# Editing a minibinder against a HipA-like kinase domain

The target is a HipA-like kinase domain-containing protein from Burkholderiaceae. Its binding site combines a strand with a neighboring helical patch and adjoining loops.

Target sequence: MINGHVVQVMEVLGRSSQGITEPFLCRGDDGALYYAKGKAAGRKSLVAEWIASSLAEKFGLPVAPFAIGEVDEALVRLGAPGLADLGAGYVFLSRRVDSVLELTWPNVQEIPIGIRSDVLVFDYWVRNQDRMLTELGGNPNLLWNAGRKEVVVIDHNQAFDADFDCKTFFSSHAFAASWDSIFEDMIDRQRYEDRLGSALGQLDDICDKMPESWWWLGDDLRLNFSPDDARAILTECLPNFWSRR

Starting minibinder, 74 residues: SSEDRLIYAVRKRDGSISIDVWELPDGRYVILINDDEGERVAVLLLANYDEQLRALKRHIDLYGGDDVVIRDLQ

The target strand runs from Met10 to Leu13, and the patch includes Ala74, Leu75, Leu78 and Leu83, with Asp72 and Arg77 supplying charges. The binder pairs its fourth strand with the target strand and lays its sheet against the patch.

All structures and binding effects here are computed predictions, not measurements. Each mutant is compared with the parent, meaning the best design so far.

## Arg28→His

Problem: What does Arg28→His do on the binder's third strand?

Solution: It is predicted to be severely damaging. Arg28 forms a salt bridge with target Asp72, and with histidine the complex cannot be modelled reliably. The shorter, mostly neutral side chain probably cannot sustain that pairing.

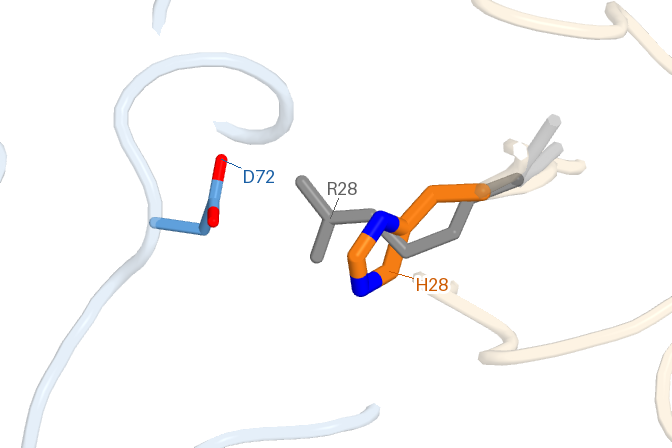
Arg28→His beside target Asp72, with the old side chain gray, the new one orange and the target blue. Only one of the repeated predictions is pictured each time, with dashes for its possible hydrogen bonds; the description keeps to bonds found in a majority of the models.

## His59→Lys

Problem: How does His59→Lys fare in the binder's helix?

Solution: It comes out ahead in the prediction and becomes the parent. Histidine only grazes target Glu11, whereas lysine forms a salt bridge with it, likely thanks to its reach and positive charge. Elsewhere, binder Arg40 gains a hydrogen bond to the backbone of target Ala80, while binder Leu24 loses contact with target Ala74.

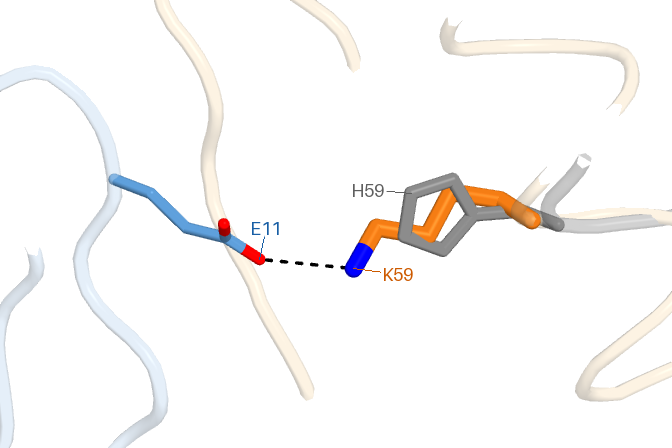
His59→Lys with target Glu11.

## Leu32→Asn

Problem: What follows from Leu32→Asn on the binder's third strand?

Solution: The edit is predicted to boost binding and is carried forward. Leucine rests against target Leu78, while asparagine hydrogen-bonds to that residue's backbone. A smaller, polar side chain may suit this spot beside the target's main chain. Binder Arg40 also trades its hydrogen bond to target Ala80 for packing, and binder Val43 exchanges contact with target Leu83 for Val12.

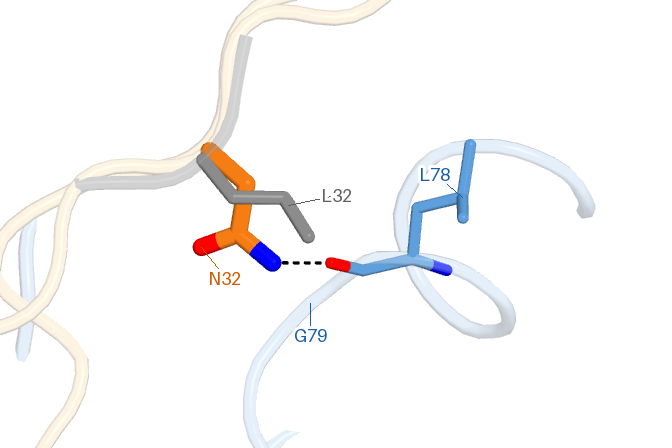
Leu32→Asn with target Leu78 and Gly79.

## Lys59→Met

Problem: How does the binder's helix take Lys59→Met?

Solution: This mutant falls behind in the prediction, so lysine stays. Methionine is similarly long but uncharged, and it makes no lasting contact with the target. Binder Arg58 takes over the salt bridge to target Glu11, apparently without making up for the lost charge at position 59.

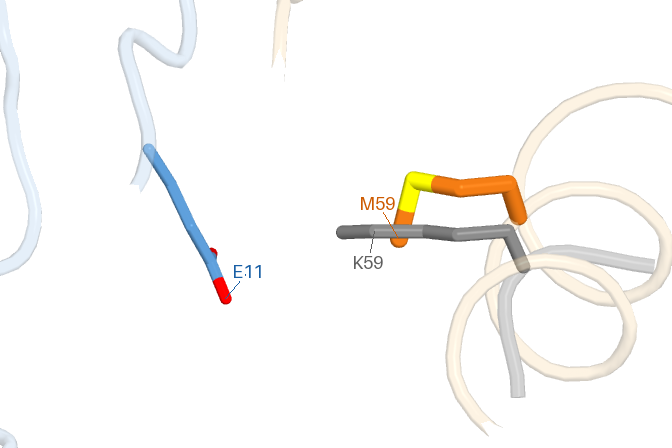
Lys59→Met with target Glu11.

## Val30→Ile

Problem: What does the extra carbon of Val30→Ile do on the binder's third strand?

Solution: It is predicted to diminish binding, and valine is kept. Valine sits against target Leu78, and isoleucine reaches Ala74 and Leu75 as well. The added contacts do not explain the setback, though crowding is one possibility.

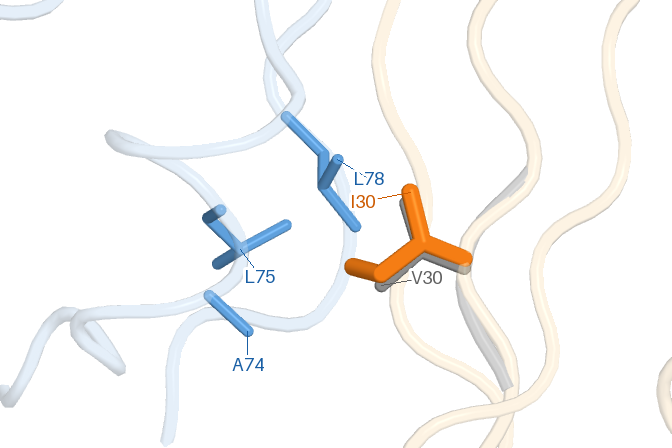
Val30→Ile with target Ala74, Leu75 and Leu78.

## Arg40→Leu

Problem: What happens with Arg40→Leu, in the loop before the binder's fourth strand?

Solution: The edit is predicted to stabilize the complex, making this the new parent. Arginine leans on target Ala80 alone, whereas leucine nestles among Val12, Gly14, Ala80 and Leu83. This largely nonpolar junction of strand and patch probably favors a hydrophobic side chain over a charged one.

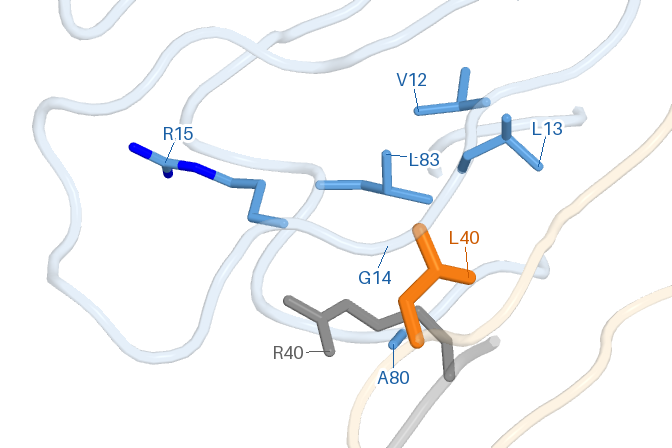
Arg40→Leu with target Val12, Gly14, Ala80, Leu83 and their neighbors.

## Leu44→Lys

Problem: Does Leu44→Lys help or hurt on the binder's fourth strand?

Solution: It comes out far behind in the prediction and is dropped. Like leucine, lysine lies against target Glu11, but no salt bridge appears despite the opposite charges. The parent's backbone hydrogen bond between binder Val41 and target Gly14 disappears, as does its contact between binder Val30 and target Ala74. Leucine may help seat the paired strands.

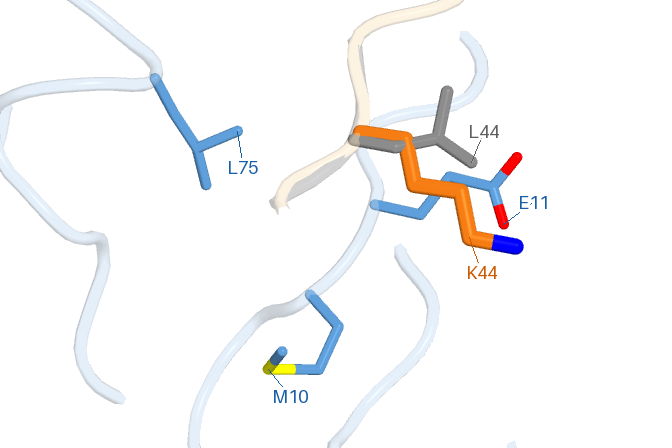
Leu44→Lys with target Met10, Glu11 and Leu75.

## Leu45→Phe

Problem: One step along the binder strand, what comes of Leu45→Phe?

Solution: It is predicted to destabilize the complex, so leucine remains. Both residues make a backbone hydrogen bond with target Met10 and touch Asp72 and Leu75. The ring adds packing against Met10, but the Val41 bond to target Gly14 is lost, and binder Leu24 replaces Val30 against target Ala74. The extra bulk may shift the sheet.

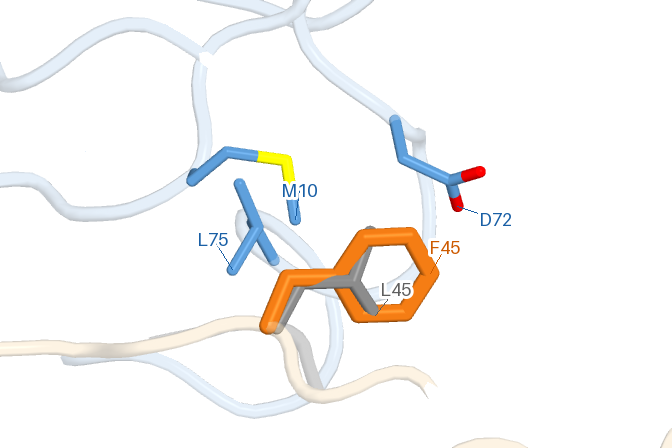
Leu45→Phe with target Met10, Asp72 and Leu75.

## Leu45→Ile

Problem: How does Leu45→Ile compare at the same binder position?

Solution: It is predicted to be tolerated, leaving the parent unchanged. Isoleucine keeps leucine's contacts and adds packing against target Met10. Target Ala74 again switches from binder Val30 to Leu24, but the Val41 backbone bond survives. A hydrophobic side chain of leucine's size seems sufficient.

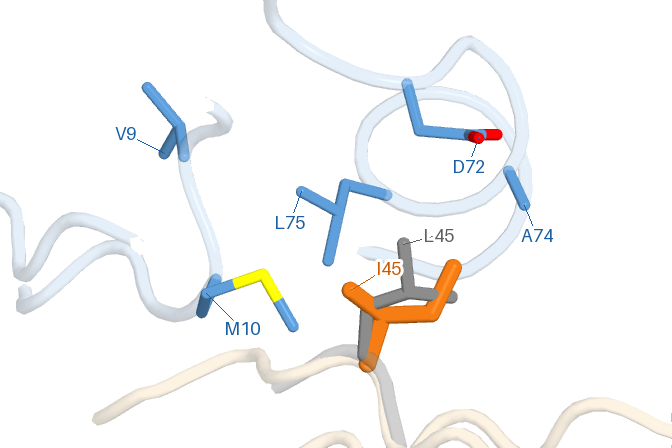
Leu45→Ile with target Val9, Met10, Asp72, Ala74 and Leu75.

## Asn34→Val

Problem: What is the effect of Asn34→Val on the binder's third strand?

Solution: The prediction is about level, and asparagine stays. Either residue merely brushes target Ala80, which may be why the change in polarity matters so little.

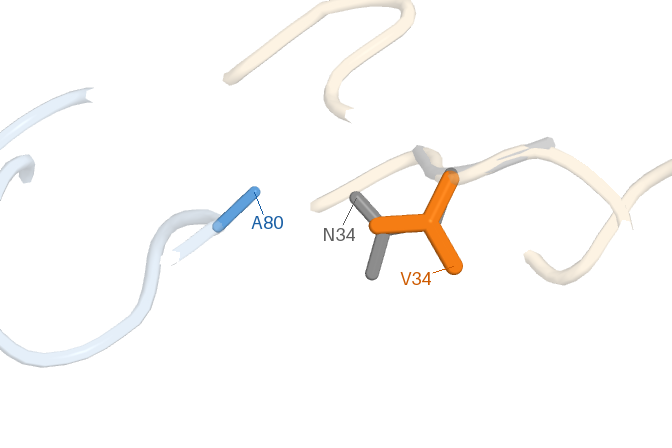
Asn34→Val with target Ala80.

## Leu45→Asp

Problem: What does Leu45→Asp do on the binder's fourth strand?

Solution: Predicted binding is greatly diminished, and the edit is discarded. No dependable model of the complex emerges. Leucine lies against target Leu75 and Asp72, so aspartate would presumably put a negative charge beside both a hydrophobic side chain and another acid.

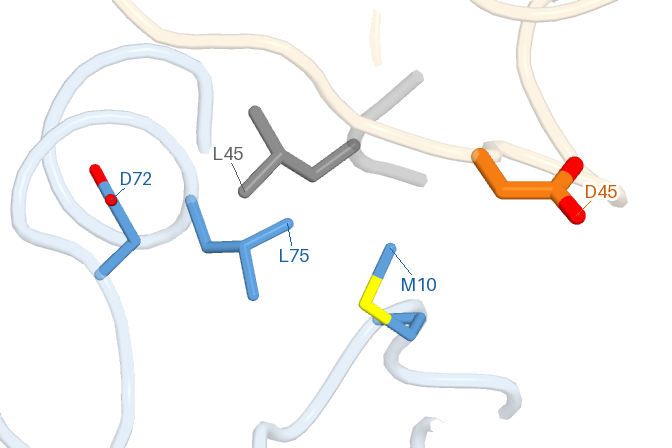
Leu45→Asp with target Met10, Asp72 and Leu75.

## Val43→Phe

Problem: How does Val43→Phe fare in the middle of that binder strand?

Solution: It is predicted to destabilize the complex badly, so valine is retained. The backbone hydrogen bond with target Val12 persists, but packing moves from target Val12, Leu75 and Gly79 to Leu75, Leu78, Gly79 and Leu83. Binder Val30, Asn32 and Leu40 lose touch with target Ala74, Gly79 and Ala80, respectively, suggesting that the ring wedges the surfaces apart.

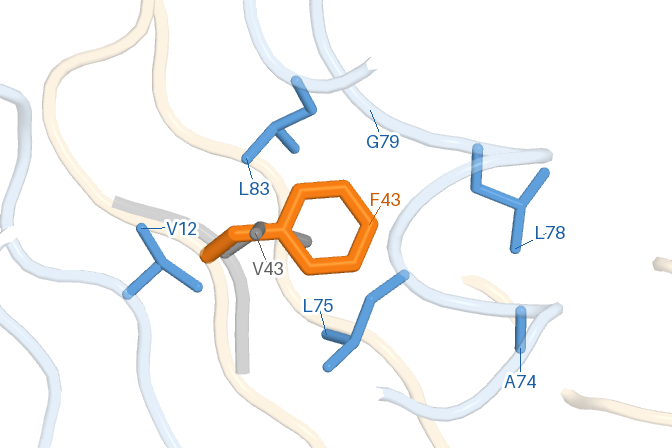
Val43→Phe with target Val12, Ala74, Leu75, Leu78, Gly79 and Leu83.

## Asn32→Asp

Problem: What changes with Asn32→Asp on the binder's third strand?

Solution: The mutant roughly ties with the parent in the prediction and is not adopted. Aspartate gives up the hydrogen bond to the backbone of target Leu78 and the packing against Gly79, only skimming those residues and Ala80. The bond therefore looks dispensable, and asparagine's advantage over leucine may owe more to size or polarity.

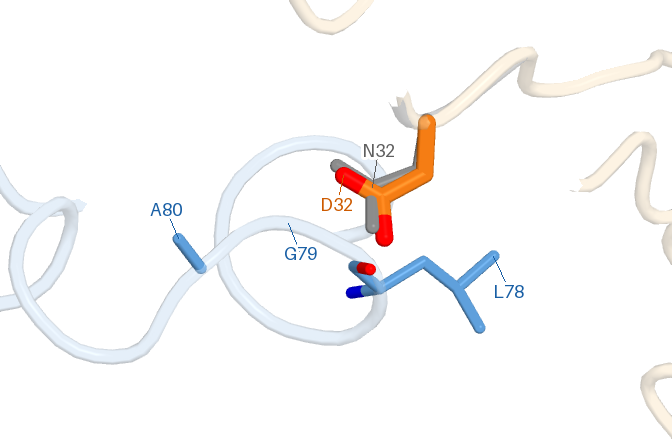
Asn32→Asp with target Leu78, Gly79 and Ala80.

## Ser1→Ala

Problem: What does Ser1→Ala do at the binder's N-terminus?

Solution: It is predicted to be neutral, and serine is kept. Neither residue holds a contact with the target, which fits the lack of effect.

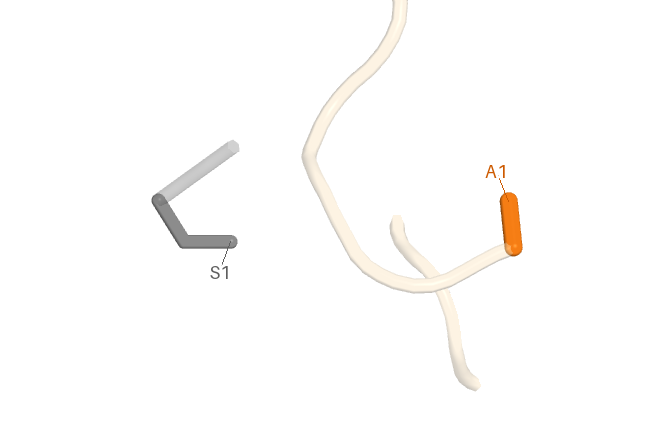
Ser1→Ala, with the old binder laid onto the new pose and no target residue close enough to draw.

## Leu44→Tyr

Problem: How does the binder's fourth strand take Leu44→Tyr?

Solution: The edit is predicted to be damaging, so the parent stands. Tyrosine keeps leucine's contact with target Glu11 and reaches Leu13, which binder Ala42 now touches too. However, the Lys59 salt bridge to target Glu11 and the Val41 backbone bond to target Gly14 both vanish. Those losses probably outweigh the new packing.

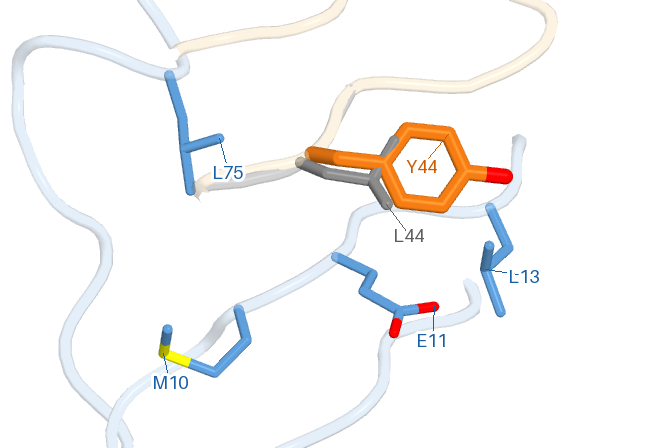
Leu44→Tyr with target Met10, Glu11, Leu13 and Leu75.

## His59→Lys + Leu32→Asn + Arg40→Leu

The best design of the series carries these three edits. It comes out far ahead of the start in the prediction, with a confidently modelled interface.

Final sequence: SSEDRLIYAVRKRDGSISIDVWELPDGRYVININDDEGELVAVLLLANYDEQLRALKRKIDLYGGDDVVIRDLQ

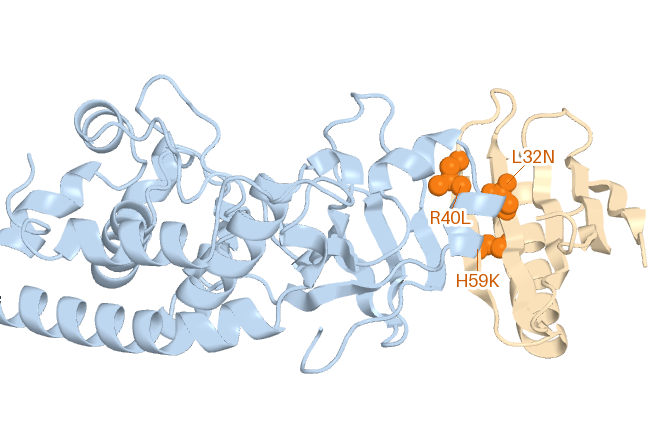
The final complex, with the target pale blue, the binder pale orange and the side chains of His59→Lys + Leu32→Asn + Arg40→Leu as orange spheres.

## What this target wants

The predictions favor strand pairing, with the backbones of binder Val41, Val43 and Leu45 bonded to target Gly14, Val12 and Met10. Around it they prefer modest aliphatic side chains on the binder: valine at 30 and 43, leucine at 40 and 44, and leucine or isoleucine at 45.

They also favor positive charges at binder positions 28 and 59, facing target Asp72 and Glu11, and a small polar residue at 32. Binder Asp4 pairs with target Arg77 and joins Trp22 against target Leu78, though neither binder position is varied here. Positions 1 and 34 appear indifferent to the edits tried.

The predictions disfavor removing either positive charge, enlarging Val30, placing aromatic rings at 43 to 45, and putting lysine at 44 or aspartate at 45. On this target, preserving the paired strands and salt bridges appears to matter more than adding bulk.